# A minibinder for the helical face of glutamyl-tRNA amidotransferase

A lone tryptophan marks this site on a bacterial glutamyl-tRNA amidotransferase, sitting on a helix among valines, serines and charged residues. The structures and outcomes described here were predicted computationally and have not been tested by experiment.

Target sequence: MLYESLKKDMLSARKNKESEKVVWFSSLIGELQRTGAKEFEDAQVITLIKKNIESLKENLKGGSGHEAIQREIEFLSAYLPQQMSEAELKAAVEALVAGGATQMKAVMMGLQSQYGGRYDGKVASGIVKEALSKLA

Starting binder sequence: MGDAIDFFVDFIIEKLEEAEKQGKLPEELKELADDLYKLQKIVADEDVFDSPPYKKYRKNRHLFVEFIVKYEASQ

Computed backbone of the complex, before any changes:
């Protein structure tokens, strides 16, 4: 599982004295662990990774540290699954609705269960709202 | 208290202190380190991730990382 891979890779980075990665792993794992949970679904880890990447991209608008920021973004991105295209996401939403999911919560839960981490939640919610509006 | 963020803060502080003993710690990083010391003290606070010291750490993390890499390469 992704969380266990992060812990294993952090220990490896520490053993190999890769201090840059130790900082990056420790920060990510610390943010997860402060929720009080002992185990984490891959979707939870992916959501946090995406939030970290978004924050780092905002930091690129600053005037310094761009190379280190880029390396961290690349490091985090390597843990993300292949992202769905908008067309793939629309097709998945339509399949869920055709299968009987007629409420926003049910469609979003179905997307999370089948495709968690492979799509942007804001993009997905917009697509779901449009699909459900057609059910009149 | 074996949380990864507690270990992480201690790791960075250790490197900053090593560098300071050698006269290799830039003044800008000394000023930023105040937030790390605050984080080190906020161990039991469940709102640490929304705290001003943590937000400032997140914004400046790359500066600590760049320093540590350069410092270790010089050792």
């Amino acid at each position: 599982m992704l969380y266990e891979s992060l812990k294993k890779d952090m220990l490896s980075a520490r053993k190999n004295k890769e201090s840059e990665k130790v900082v990056w792993f420790s920060s990510l794992i610390g943010e997860l662990q402060r929720t009080g949970a002992k185990e984490f679904e891959d979707a939870q880890v992916i959501t946090l990774i995406k939030k970290n990447i978004e924050s780092l991209k905002e930091n690129l608008k600053g005037g310094s540290g761009h190379e280190a920021i880029q390396r961290e973004i690349e490091f985090l991105s390597a843990y993300l699954p292949q992202q769905m295209s908008e067309a793939e996401l629309k097709a998945a939403v339509e399949a869920l609705v055709a299968g009987g999911a007629t409420q926003m919560k049910a469609v979003m839960m179905g997307l999370q269960s089948q495709y968690g981490g492979r799509y942007d939640g804001k993009v997905a919610s917009g697509i779901v709202k449009e699909a459900l509006s057609k059910l009149a | 208290m074996g949380d990864a963020i507690d270990f992480f803060v201690d790791f960075i502080i250790e490197k900053l202190e090593e560098a300071e003993k050698q006269g290799k710690l830039p003044e800008e990083l000394k000023e930023l380190a105040d937030d790390l010391y605050k984080l080190q003290k906020i161990v039991a606070d469940e709102d640490v991730f929304d705290s001003p010291p943590y937000k400032k750490y997140r914004k400046n993390r790359h500066l600590f990382v760049e320093f540590i890499v350069k410092y270790e390469a010089s050792q």

In the starting model, the 75-residue binder laid its helices 1 and 3 along the target helix carrying Trp24, while its loop residue Phe49 rested on the target's Gly30, Glu31 and Arg34. Each round mutated the best design so far, called the template, and was compared with it.

## The edges of helices 1 and 3

Round 1 made F7D/K59S, and the variant was predicted to bind the target less well than the template. The binder's Phe7 had packed against the target's Arg14 and Val22, whereas its Lys59 only grazed the target's Asn59. No reliable pose emerged. Replacing a packed ring with a carboxylate was the likelier cause, though the mutations were not separated.

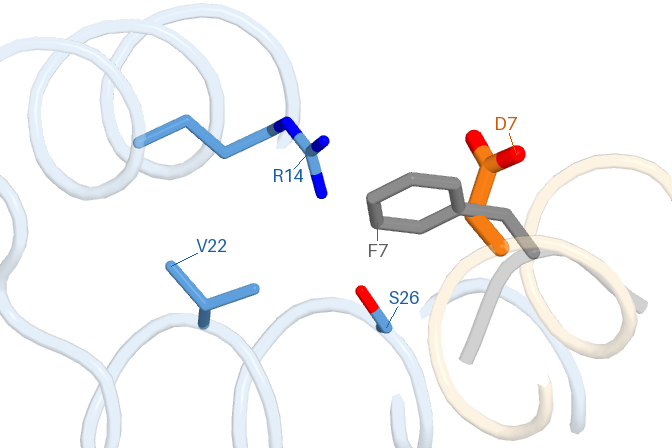
F7D is shown with target Arg14, Val22 and Ser26, with the old side chain gray, the new one orange and target residues blue, as in the other close-ups. The close-ups each come from a single predicted structure, whose polar contacts are dashed; a bond that most other predictions lack is treated as absent in the text.

In round 2, I5L/E72D greatly destabilized the modelled complex, leaving the binder without a dependable placement. Its Ile5 had only brushed the target's Gly30, but its Glu72 had hydrogen-bonded to the target's Ser19. The shorter aspartate may have failed to reach that hydroxyl, although Leu5 could share the blame.

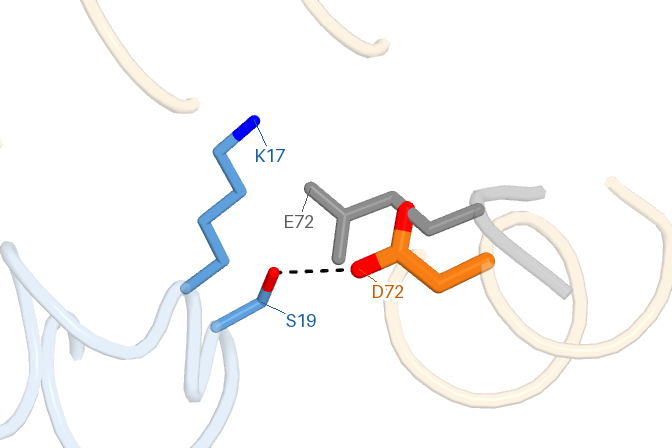
E72D is shown with target Lys17 and Ser19.

Round 3, K59N/V69K, was a predicted improvement on the template. Binder position 59 remained a glancing contact. Val69 had packed on the target's Glu20, whereas Lys69 lay near the target's Arg71, a normally unfavorable pairing of like charges. However, the binder's Glu66 gained a salt bridge to Arg71 and a hydrogen bond to the backbone of target Ala68, while also approaching the like-charged target Glu67. These new bonds may have outweighed the repulsions, but neither mutation could be credited alone. Both were carried forward.

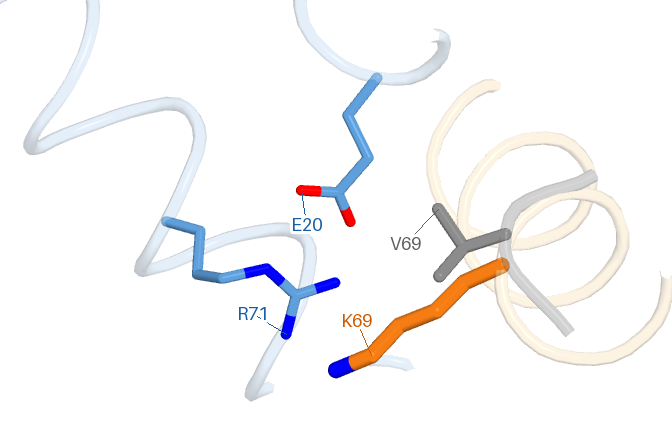
V69K is shown with target Glu20 and Arg71.

## The loop and the polar face of helix 3

The D47S variant of round 4 was predicted to bind about as well as the template, which was retained. In the binder's loop, Asp47 had formed a salt bridge with the target's Arg34, and serine made no lasting contact. The bridge apparently added little, as is common for ion pairs exposed to water.

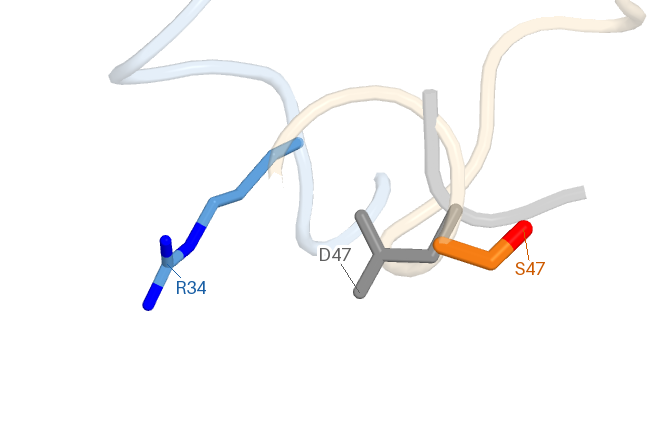
D47S is shown with target Arg34.

Y57F, in round 5, strongly destabilized the predicted complex. The binder's Tyr57 had hydrogen-bonded to the target's Ser27, and phenylalanine, lacking the hydroxyl, made no steady contact. The binder's Phe8 gained packing on target Val23, but its Phe11 and Ile12 lost theirs, and its Ala4 left target Ser26. The hydroxyl thus seemed to help position helix 1 as well.

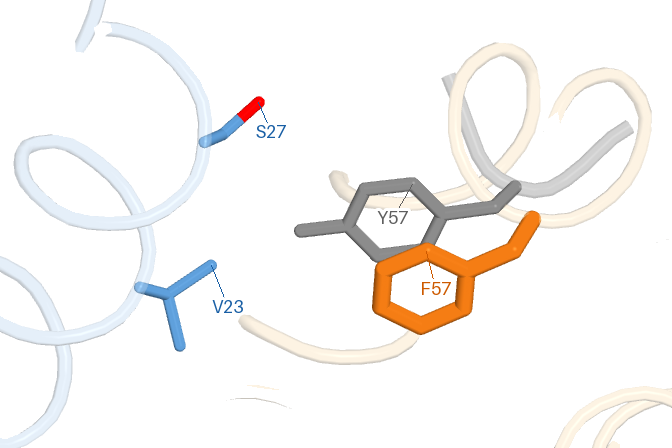
Y57F is shown with target Val23 and Ser27.

Round 6, Y54N/R58Y, was a large computed regression, with no trustworthy pose. The binder's Tyr54 had both packed against and hydrogen-bonded to the target's Glu31, while its Arg58 by then only skirted target Glu31 and Asn59. Asparagine probably lacked the reach and surface to replace Tyr54, though the new ring at position 58 may also have interfered.

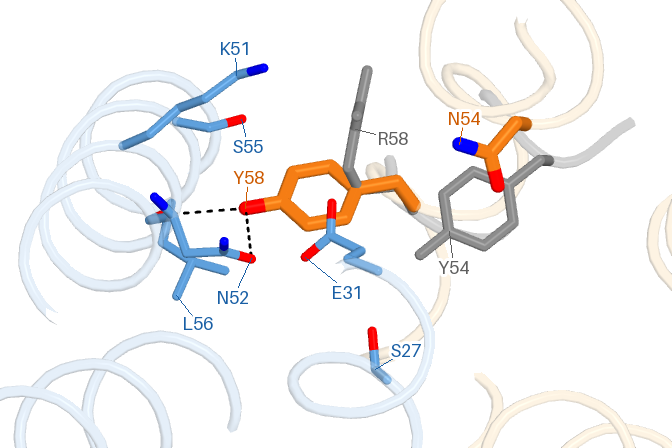
Y54N/R58Y is shown with target Ser27, Glu31, Lys51, Asn52, Ser55 and Leu56.

Round 7 made R61K, giving a poorer predicted binder than the template. The binder's Arg61 had packed on the target's Val23 and Ser27 and formed a salt bridge with the target's Glu72. Lysine kept the bridge and Val23 but lost Ser27, and the binder's Ala4 and Phe8 slipped off target Ser26 and Ser27, respectively. Charge alone was apparently insufficient without arginine's longer reach and flat guanidinium group.

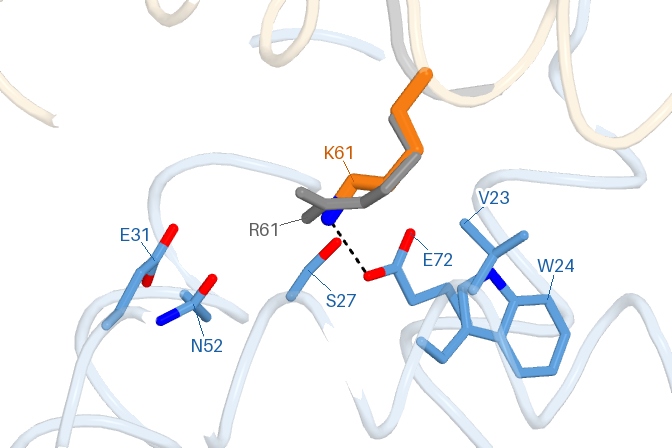
R61K is shown with target Val23, Trp24, Ser27, Glu31, Asn52 and Glu72.

## Around the target's Val23, Arg34 and Ser19

In round 8, I12L/K69H destabilized the modelled complex. The binder's Ile12 had packed on the target's Val23, which leucine hardly reached. His69 no longer placed a full positive charge beside target Arg71, but only skimmed it and target Glu20. The binder's Val65 took over packing on target Ala68 from Glu66, which also lost its backbone hydrogen bond there, and the binder's Phe8 left target Ser27. Either mutation could have loosened the fit.

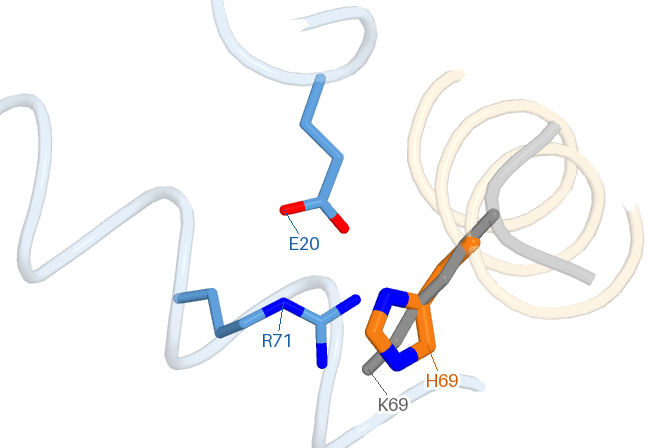
K69H is shown with target Glu20 and Arg71.

Round 9, D47W, fell far below the template in the predictions. Tryptophan exchanged the salt bridge for packing on the target's Arg34 and Thr35, while the binder's Ala4 and Phe8 lost hold of target Ser26 and Ser27. Since serine had given up the same bridge harmlessly, the likely problem was a bulky ring levering the binder out of position.

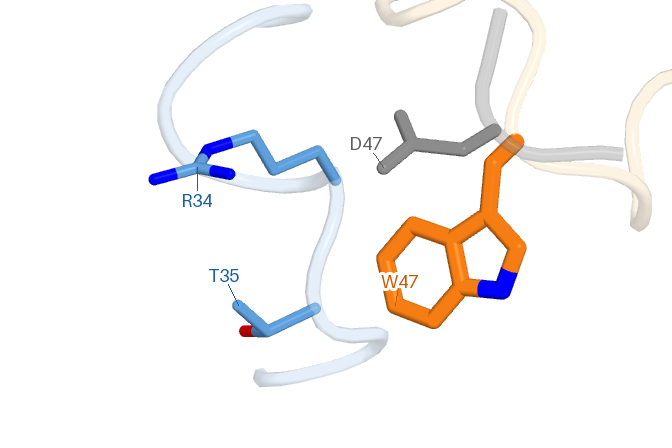
D47W is shown with target Arg34 and Thr35.

The R61F variant of round 10 was expected to bind far less well than the template and had no credible pose. Phenylalanine could offer hydrophobic surface to the target's Val23, but no charge for the target's Glu72. Together with the milder loss from lysine, this suggested that the position needed both arginine's charge and its shape.

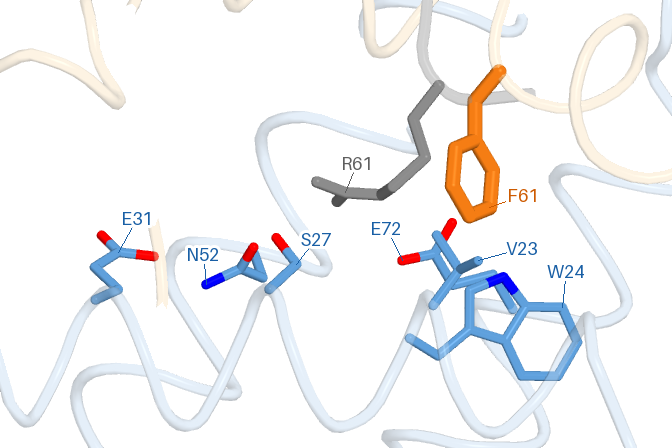
R61F is shown with target Val23, Trp24, Ser27, Glu31, Asn52 and Glu72.

I12V, in round 11, sharply destabilized the computed complex. One carbon smaller than isoleucine, valine no longer held the target's Val23. The binder's Phe11 also lost Val23, and its Phe8 and Tyr57 both lost target Ser27. Ile12 seemed to complete a snug hydrophobic cluster that supported neighboring contacts.

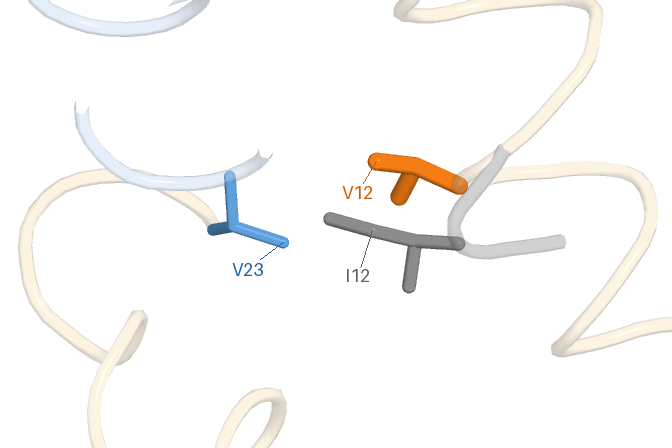
I12V is shown with target Val23.

Round 12, E72Y, was a large predicted step down from the template and yielded no convincing pose. Tyrosine can form hydrogen bonds, but its rigid ring probably could not reproduce the one between the binder's Glu72 and the target's Ser19. This fitted the earlier suspicion about aspartate, suggesting that glutamate's particular reach mattered.

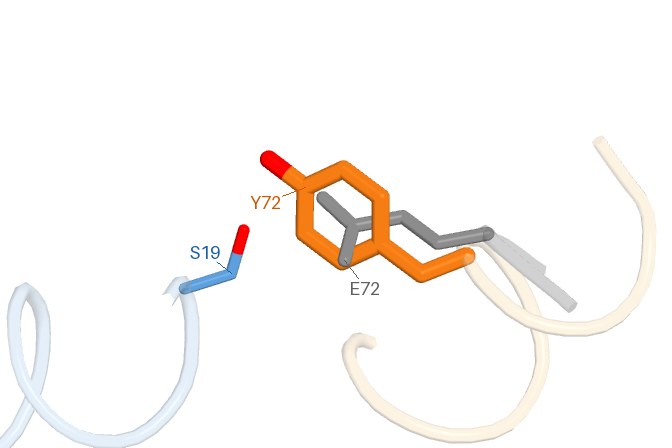
E72Y is shown with target Ser19, with the variant laid onto the earlier design's pose.

## The amino terminus and the three helices

Round 13 made M1S, and the variant was predicted to bind better than the template. Neither residue at the binder's amino terminus touched the target steadily, and the only contact change was the loss of the hydrogen bond from binder Glu66 to the target's Ala68 backbone. The contacts did not explain the gain. Ser1 was carried forward.

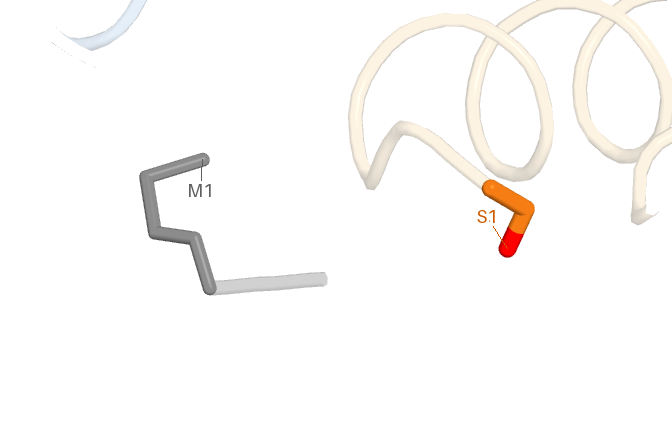
M1S is shown with the old binder laid onto the new pose and no target residue near enough to draw.

In round 14, R58P destabilized the predicted complex. The binder's Arg58 had lightly touched target Glu31 and Asn59, and proline kept only the latter. Contacts shifted widely: the binder's Phe11, Arg61 and Phe64 gained interactions with target Val22, Ser27 and Val23, respectively, while its Phe7, Phe8 and Ile12 lost Met10, Ser27 and Val23. Proline lacks a backbone amide hydrogen and may have distorted helix 3.

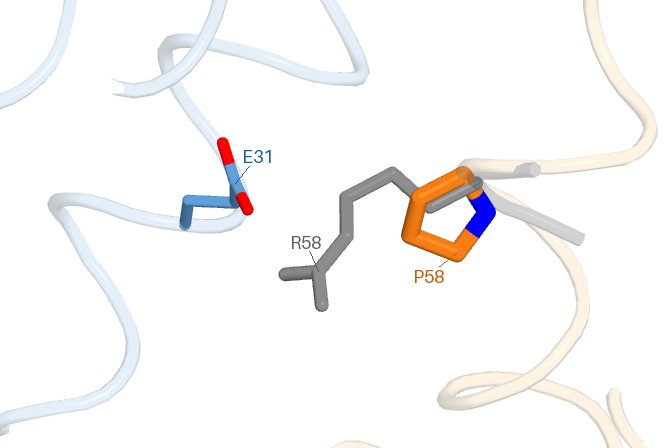
R58P is shown with target Glu31.

Round 15, F8A, was a computed advance on the template and was carried forward. The binder's Phe8 had covered the target's Ser26 and Ser27, whereas alanine touched only Ser26. The binder's Ile5 now packed on Ser27 and its Phe11 on target Val22, although its Phe7 left target Met10. Removing the ring plausibly let helix 1 settle more closely against the small serines.

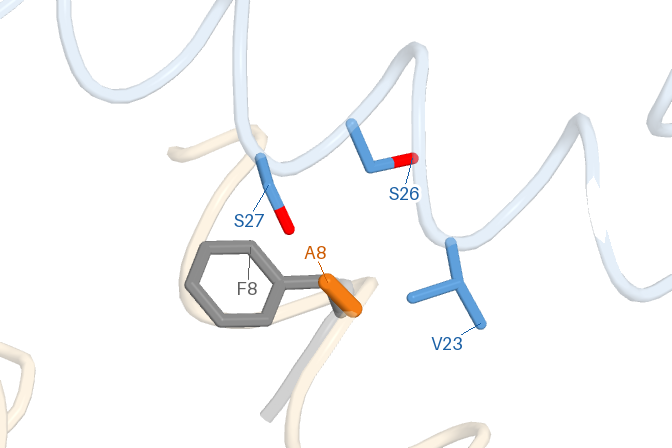
F8A is shown with target Val23, Ser26 and Ser27.

K41A, in round 16, left the modelled complex essentially unchanged, and the template was kept. Neither lysine nor alanine at this position in the binder's helix 2 made steady contact with the target, consistent with the lack of effect.

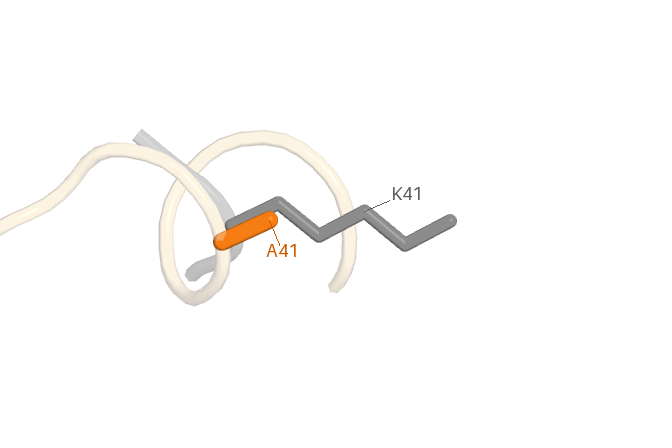
K41A is shown with no target residue near enough to draw.

## What the target wants from a binder

The best design was that of round 15, carrying M1S/F8A/K59N/V69K. It was predicted to bind far better than the starting design, with a confidently modelled interface.

Final binder sequence: SGDAIDFAVDFIIEKLEEAEKQGKLPEELKELADDLYKLQKIVADEDVFDSPPYKKYRNNRHLFVEFIKKYEASQ

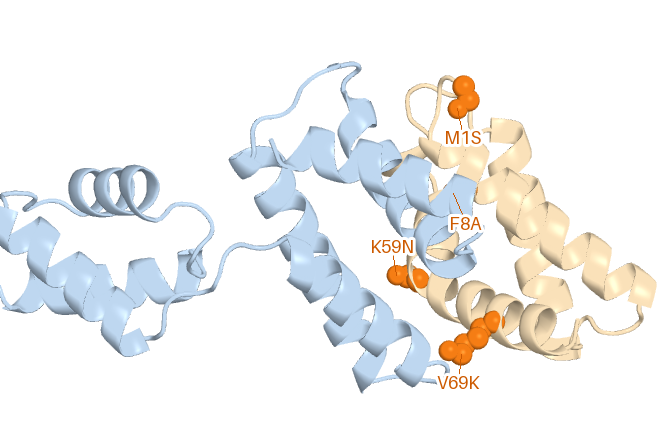
The final complex is shown with the target pale blue, the binder pale orange and side chains that differ from the start as orange spheres.

The predictions favor closely fitted hydrophobic side chains around the target's Val22 and Val23, supplied by the binder's Phe7, Phe11 and Ile12, with Val65 spanning Val23 and Trp24. Opposite the target's Ser26, they favor a small residue at binder position 8, alongside Ala4. Phe7, Phe11, Val65, Ala4 and the loop's Phe49 persisted as contacts but were never tested individually.

The favored polar contacts depend on exact reach: binder Tyr57 to target Ser27, binder Arg61 across Val23 and Ser27 to target Glu72, and binder Glu72 to target Ser19. Less directly, the models support binder Tyr54 against target Glu31, and the Asn59/Lys69 pair that brought binder Glu66 to target Arg71.

Binder position 41 tolerated alanine and position 47 serine. The predictions argue against a bulky ring at 47, proline at 58, aromatics at 61 or 72, and even conservative swaps that trim Ile12, remove the Tyr57 hydroxyl or replace Arg61 with lysine.